# Mutating a nanobody against the DNA repair protein RadC

The surface this nanobody covered was mostly helical, a mix of hydrophobic and polar side chains with a short loop at one edge. It belonged to RadC from Lentisphaera, and the sequence used may be just one domain. All structures and binding outcomes here were computed, and none was measured experimentally.

Target: MIEFETLNVEQGVRYTNDNLDLYKTILVSFYEDYKDAFIKLTQLSNNDLESCHILAHSLKGTTAIIGSEQLPPLFYAIETAAKENSTELATCIEAVKEPFSAMINELKAKGFSE

Starting nanobody: QVQLVESGGGLVQAGDSLTLSCAASGRTSSIKTMGWFRQHPGKEREFVASILWYGDYTYYADSVKGRFTISRDDVKNMVYLQMNSLKPEDTAVYYCAAALFFGIGGDEDLYYYWGQGTQVTVSS

This is the structural model for those sequences.
């Protein structure tokens, strides 16, 4: 059984109908697709608010599916702030930086990078 | 950025079969999961089936297991729902939906793009 500090693996595997091999594949795909997502969110928040909203929505969903408990509410805040063009958007993005980096670093350290 | 168009709905008799199709266009390379949902008159939309891009993994609502089959054609950017042994309770508007990440099962909040729906009516 793989274990993470940043992910509830039991919940993530449950979302795959108890398919551990699929769960591991999803983790690799997540890393490939989203390892630089914090930088991308920041850039989009200044240049393309609709794309920022779409990316935040995707991150809310996919971090929940892989078993993050901490990240989905943070991406929900970003999603909402982007949709409403809120002055709080930059603050919401900054709030996700450390917990997102911790999860990405753990994925890499446990061998889910390319 | 992604457009989904359903087709193949109609009026059928109980026990008949029907195939729904969903054509995806636009930036389809970003799609990771396709799903079918349905909405009965006066009710909330409910999950029917989903298929993941990787490995062609499929998931079904209990009410349709063994009767419905979801499949896809990567070359044509099509997703299909084969519906067999149809019952009057299958009468609904059927929606195709797409998610931009690997999602399993029926949480409609996972799906970002939605089609307009196609009506299926099953008479007894």
């Amino acid at each position: 059984m793989i274990e993470f500090e940043t992910l509830n693996v039991e919940q993530g595997v449950r979302y795959t109908n108890d398919n551990l091999d699929l769960y591991k594949t999803i983790l690799v795909s997540f890393y490939e697709d989203y390892k630089d997502a914090f930088i991308k969110l920041t850039q989009l928040s200044n240049n393309d608010l609709e794309s920022c909203h779409i990316l935040a929505h995707s991150l809310k969903g996919t971090t929940a599916i892989i078993g993050s408990e901490q990240l989905p509410p943070l991406f929900y805040a970003i999603e909402t702030a982007a949709k409403e063009n809120s002055t709080e958007l930059a603050t919401c993005i900054e709030a996700v930086k450390e917990p997102f980096s911790a999860m990405i670093n753990e994925l890499k350290a446990k061998g889910f990078s390319e | 950025q992604v457009q989904l168009v359903e087709s193949g709905g109609g009026l059928v008799q109980a026990g008949d079969s029907l195939t729904l199709s969903c054509a995806a266009s636009g930036r389809t390379s970003s799609i990771k999961t396709m799903g079918w949902f349905r909405q009965h008159p006066g009710k909330e939309r409910e999950f029917v089936a989903s298929i993941l891009w990787y490995g062609d993994y499929t998931y079904y609502a209990d009410s349709v297991k063994g009767r419905f089959t979801i499949s896809r054609d990567d070359v044509k950017n099509m997703v299909y729902l084969q519906m067999n042994s149809l019952k009057p309770e299958d009468t609904a508007v059927y929606y195709c939906a797409a998610a931009l990440f690997f999602g399993i099962g029926g949480d409609e909040d996972l799906y970002y793009y939605w089609g307009q729906g196609t009506q299926v009516t099953v008479s007894s």

Numbering runs sequentially along each chain and follows no antibody scheme. Each design was built on, and compared with, the best one so far, called the working design.

## Design 1: L110N

Relative to the starting nanobody, L110N strengthened the predicted association and was carried forward. In CDR3, leucine had only grazed target H57, while asparagine grazed H57 and G61. A polar group may have suited this lightly buried spot, though the contacts explained little.

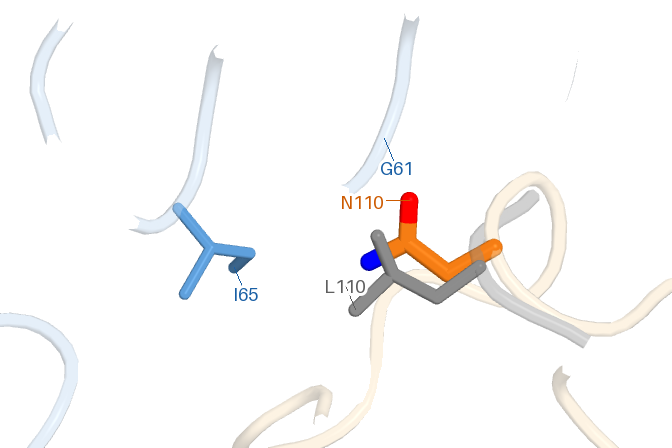
L110N near target G61 and I65, with the old side chain gray, the new one orange and target residues blue. In every panel, a dashed line is a polar contact in that particular model; the text follows the consensus of the predictions, so the two can differ.

## Design 2: Y57D+I104V+D109E+Y112D

With Y57D+I104V+D109E+Y112D, the target was predicted to be held far more weakly. Binder Y57 had rested on target L22, I104 on Y15, and Y112 on H53, I54 and H57, while D109 had formed a salt bridge with target K60. The variant could not be placed reliably. Trading two contacting rings for carboxylates was a plausible cause.

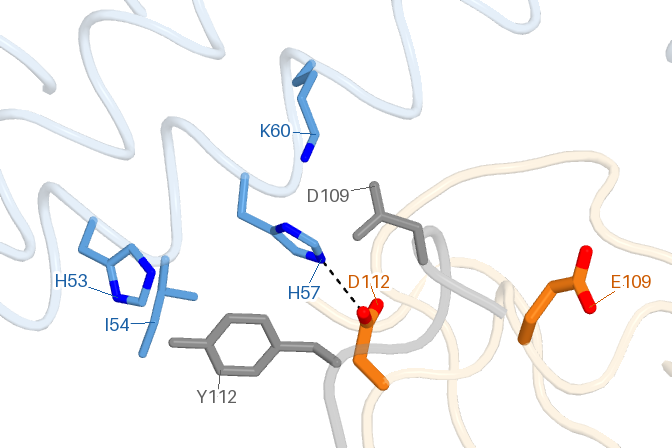
Y112D and D109E with target H53, I54, H57 and K60.

## Design 3: Y57D

The model estimated that Y57D alone diminished binding. This CDR2 tyrosine had covered target L22, and a short, charged aspartate is a poor partner for leucine. That explanation remained an inference, since the binding mode became uncertain.

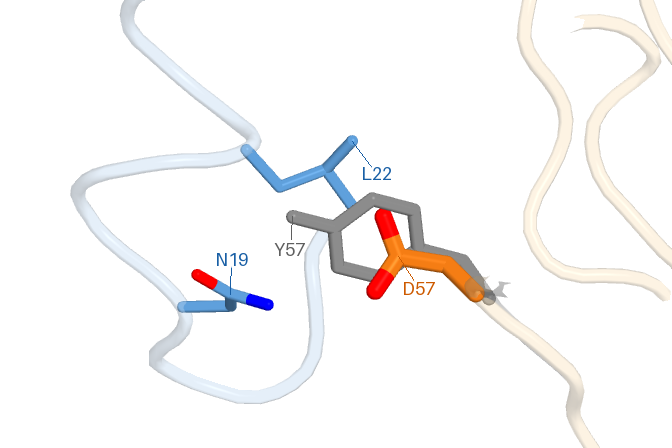
Y57D with target N19 and L22.

## Design 4: L100I

Against the working design, L100I weakened the predicted association. The CDR3 leucine had only brushed target Y34, I54 and S58, and the variant gave no dependable placement. Isoleucine branches closer to the backbone, which may have disturbed the loop.

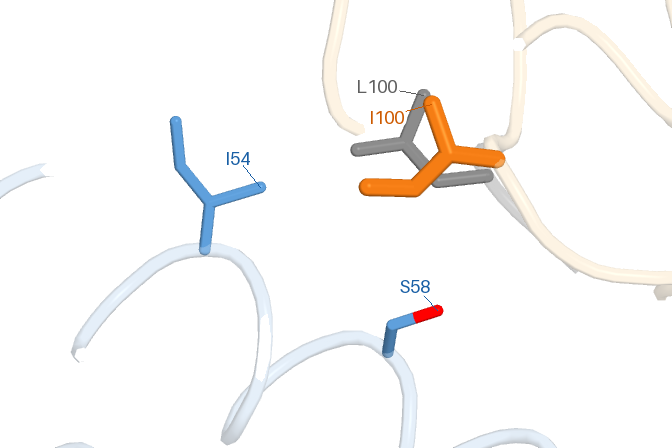
L100I with target I54 and S58.

## Design 5: K32M+Y54R+Y59R+L100F

A far weaker hold was expected with K32M+Y54R+Y59R+L100F. Methionine could not keep the salt bridge from CDR1's K32 to target D33. Arginines replaced the CDR2 rings lying on target T25 and N17, and position 100 grew bulkier. With no trustworthy complex, the blame could not be divided.

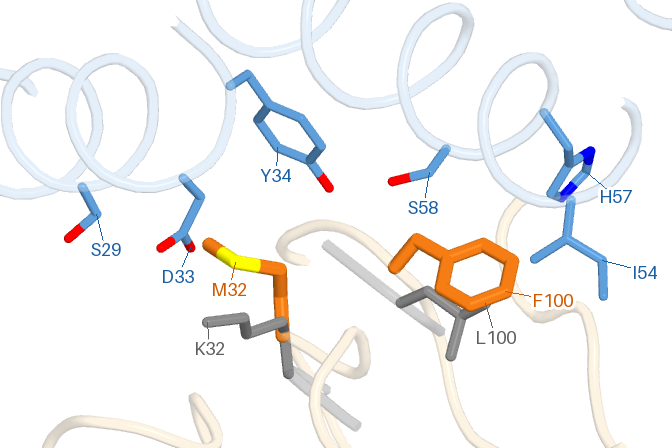
L100F and K32M with target S29, D33, Y34, I54, H57 and S58.

## Design 6: Y59N

Y59N reduced the estimated binding. Tyrosine had leaned on target N17, whereas the shorter asparagine found no lasting partner. Binder F101 also lost target S58 and I104 lost Y15, suggesting that the change affected how the whole nanobody sat.

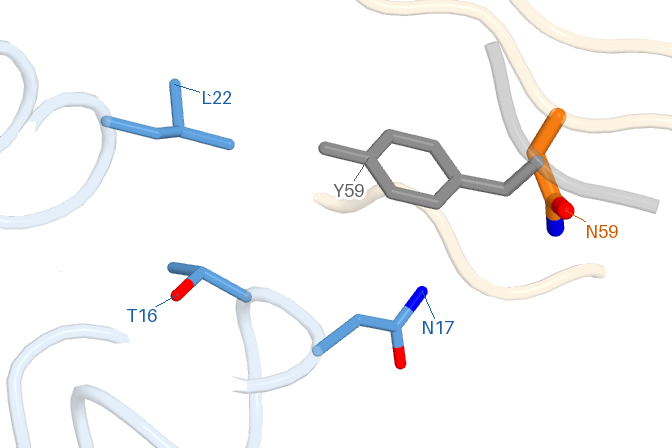
Y59N with target T16, N17 and L22.

## Design 7: W53S+F102Y+G103D+I104P

W53S+F102Y+G103D+I104P greatly strengthened the predicted association, and all four joined L110N in the working design. Isoleucine 104 had rested on target Y15 alone, but proline reached Y15, T16, I26 and I65. Binder Y102 kept phenylalanine's contacts with target I26 and S29, and D103 newly brushed I65. Position 53 had no stable contact before or after, and binder Y59 eased off target N17.

Adding a proline and removing a glycine may have stiffened CDR3 in a suitable shape, but none of the four mutations was tested alone.

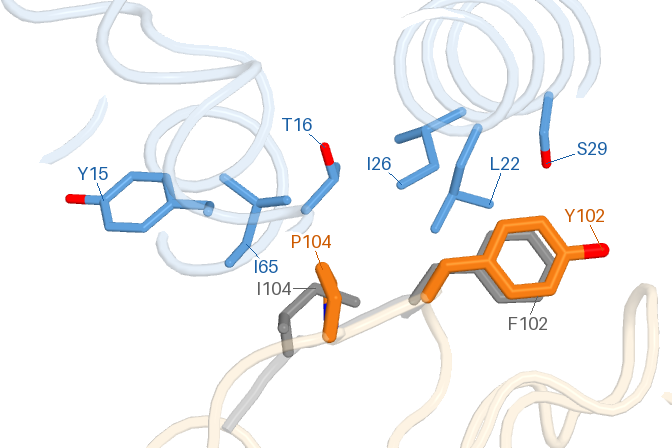
I104P and F102Y with target Y15, T16, L22, I26, S29 and I65.

## Design 8: L52I+Y59N+P104F+Y112F

With L52I+Y59N+P104F+Y112F, the modelled grip was much weaker. Binder F104 added target L22 to proline's contacts, and N59 hydrogen-bonded to target N17. However, binder I52 let go of L22, and F112 lacked the hydroxyl that had bonded to target H53. Binder Y102 also lost target S29, and D109 lost its backbone hydrogen bond to H57. The new contacts evidently did not compensate.

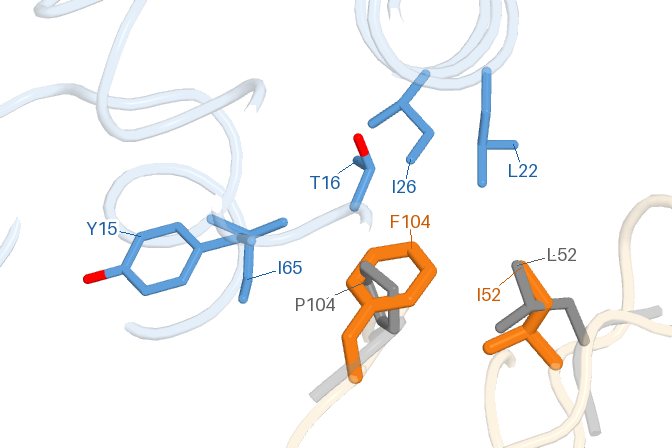
P104F and L52I with target Y15, T16, L22, I26 and I65.

## Design 9: Y112L

The model estimated that Y112L sharply diminished binding. Tyrosine had spanned target H53, I54 and H57 and hydrogen-bonded to H53, while leucine kept only H57. This helix face seemed to need the ring's breadth, its hydroxyl or both. A regained salt bridge from binder D109 to target K60 did not rescue the design.

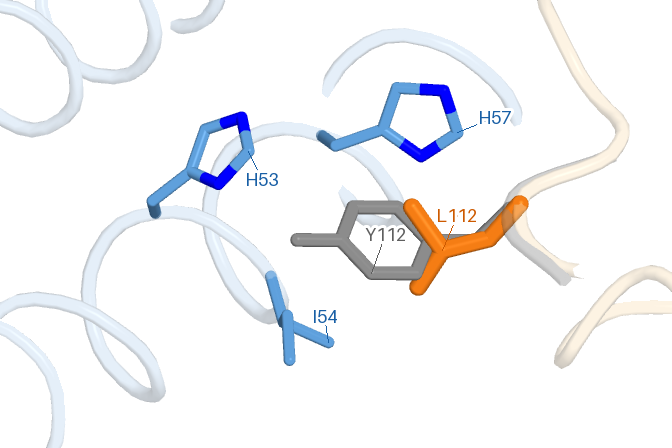
Y112L with target H53, I54 and H57.

## Design 10: L100I

Tried on the updated working design, L100I greatly weakened the predicted association. Isoleucine pressed against target S58, where leucine had only skimmed Y34, I54 and S58, and binder D109 paired with target K60. These contacts did not explain the loss. As in design 4, branching near the backbone may have been the trouble.

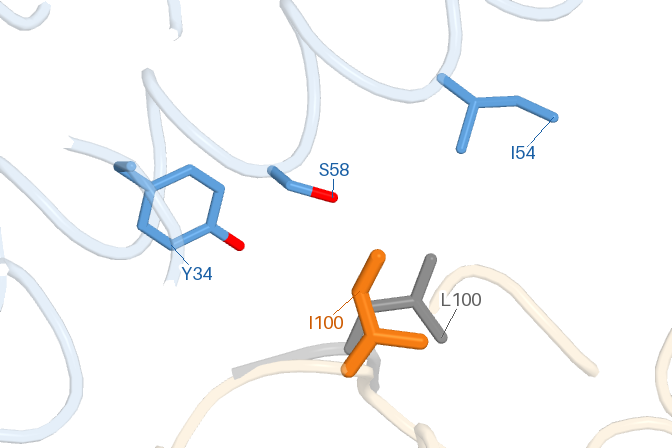
L100I with target Y34, I54 and S58.

## Design 11: F101Q+G105E+Y111S+Y113M

F101Q+G105E+Y111S+Y113M was expected to hold the target far more weakly. Binder F101 had lain across target S58, G61 and T62, while the other three had just grazed Y15, H57 and I54, respectively. Losing the F101 ring was an obvious suspect, but the variant's position was too uncertain to tell.

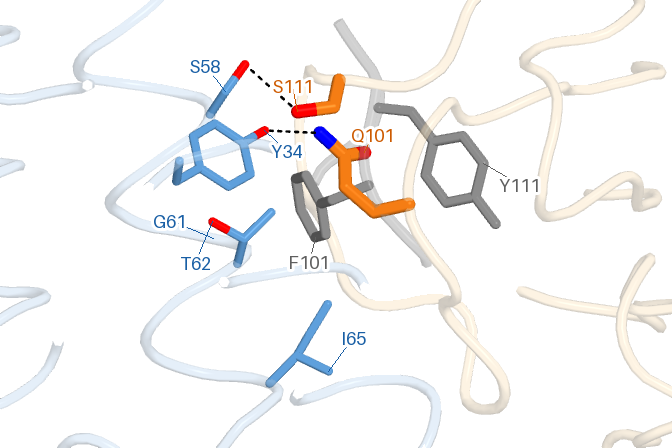
F101Q and Y111S with target Y34, S58, G61, T62 and I65.

## Design 12: Y111R

Y111R cut the estimated binding severely and left no reliable binding mode. The tyrosine had made only glancing contact with target H57, too little to account for this. Perhaps it supported CDR3, or the positive charge was unwelcome near target K60.

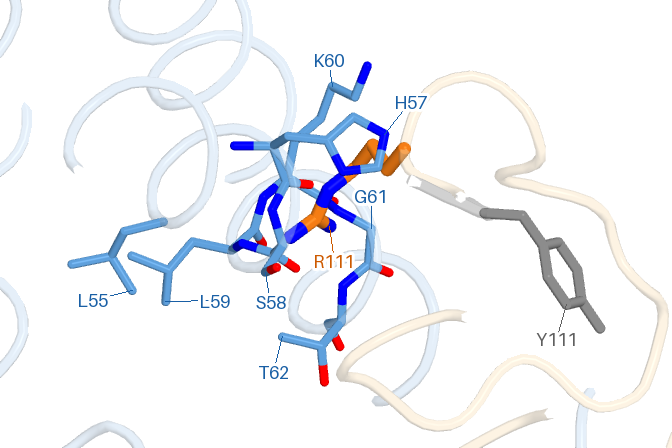
Y111R laid onto the earlier design's pose, with target L55, H57, S58, L59, K60, G61 and T62.

## Design 13: N110S

N110S left the predicted association about the same, so N110 stayed. Asparagine had skimmed target H57, G61 and I65, and serine skimmed only H57, while binder D109 regained its bridge to target K60. Either small polar residue seemed acceptable here.

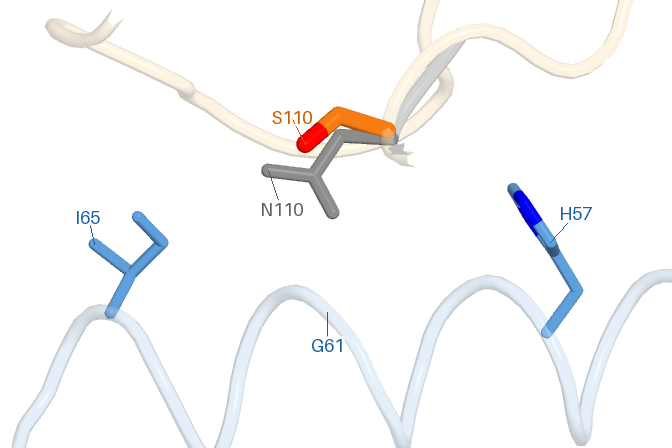
N110S with target H57, G61 and I65.

## Design 14: F101A

With F101A, the computed hold was far weaker. Alanine kept target T62 but lost S58 and G61, and binder Y102 slipped off target S29. Glycine leaves an open patch on a helix, which a flat ring could probably cover much better than a methyl group.

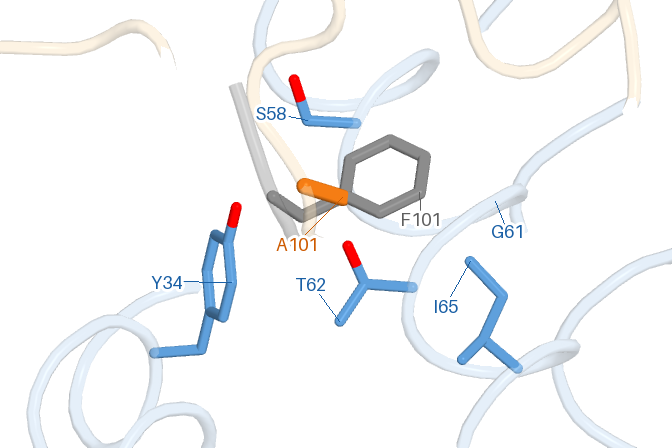
F101A with target Y34, S58, G61, T62 and I65.

## Design 15: Y102K

The model estimated that Y102K diminished binding. Lysine kept the contacts with target I26 and S29 and added a hydrogen bond to S29, while binder L100 gained a backbone hydrogen bond to target Y34. However, binder K32 lost its salt bridge to target D33, and Y54 lost contact with L22. The extra positive charge may have unsettled K32.

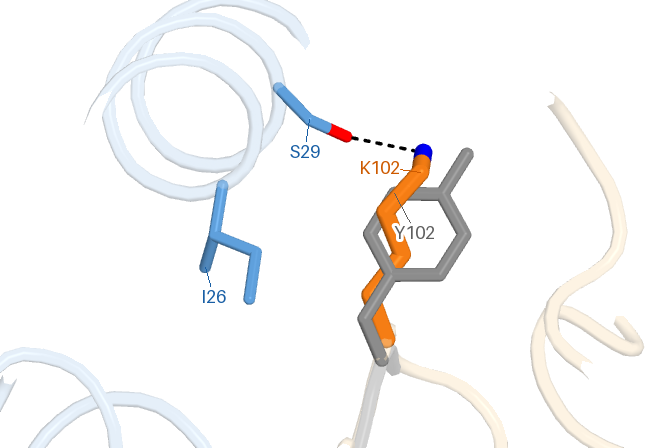
Y102K with target I26 and S29.

## Design 16: G105T

G105T strengthened the predicted association and was carried forward. Glycine had scarcely reached target Y15, whereas threonine settled against it. Its methyl group could have suited the aromatic ring, and its branching may have steadied the loop.

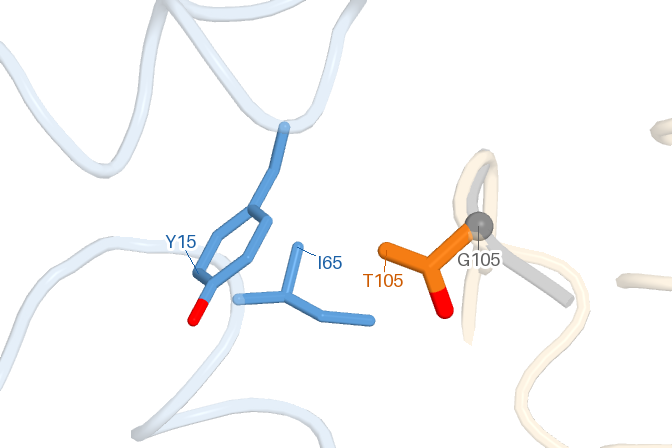
G105T with target Y15 and I65.

## Design 17: T105N

With T105N, the target was expected to be held more weakly. Asparagine still lay against target Y15, but binder F101 and D103 both lost target I65. Reaching Y15 was apparently not enough, and threonine's shape may have helped position its neighbors.

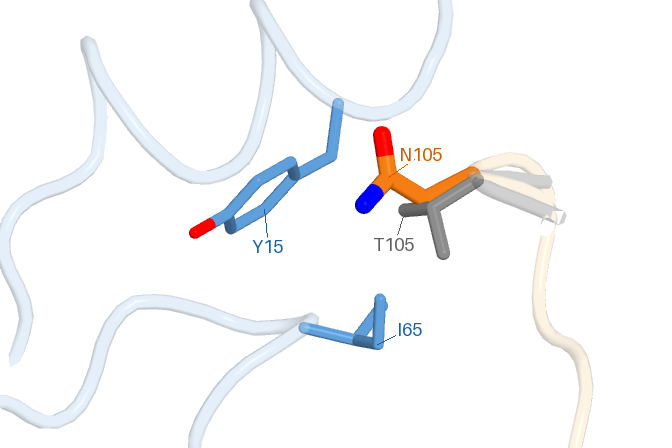
T105N with target Y15 and I65.

## What the predictions favored

The best overall was design 16, carrying W53S+F102Y+G103D+I104P+G105T+L110N. Its interface was modelled with confidence, and its predicted binding was far better than the starting nanobody's.

Final nanobody: QVQLVESGGGLVQAGDSLTLSCAASGRTSSIKTMGWFRQHPGKEREFVASILSYGDYTYYADSVKGRFTISRDDVKNMVYLQMNSLKPEDTAVYYCAAALFYDPTGDEDNYYYWGQGTQVTVSS

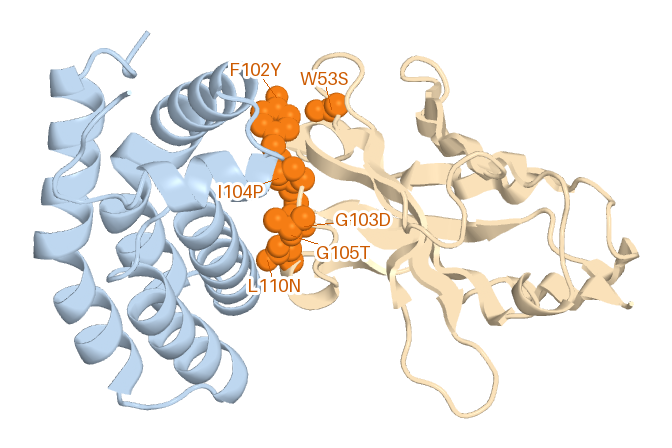
The whole final complex, with the target pale blue, the binder pale orange and side chains differing from the start as orange spheres.

The predictions favored an interface carried by CDR3 aromatics: F101 over target S58, G61, T62 and I65, Y112 along H53, I54 and H57, and Y102 on I26 and S29. Around target Y15, T16 and I65, they favored threonine at binder position 105 and the D103 and P104 pair, although that pair was only supported as part of a group. Position 110 suited a small polar side chain.

Outside CDR3, the best design kept binder L52 and Y57 against target L22, Y54 against T25, and the positive K32 opposite D33.

The predictions argued against shrinking the rings at binder positions 59, 101 and 112, against aspartate at 57, lysine at 102 or arginine at 111, and against isoleucine at 100. Even lightly contacting residues such as L100 and Y111 were costly to replace, and a new hydrogen bond or salt bridge did not by itself mean better predicted binding.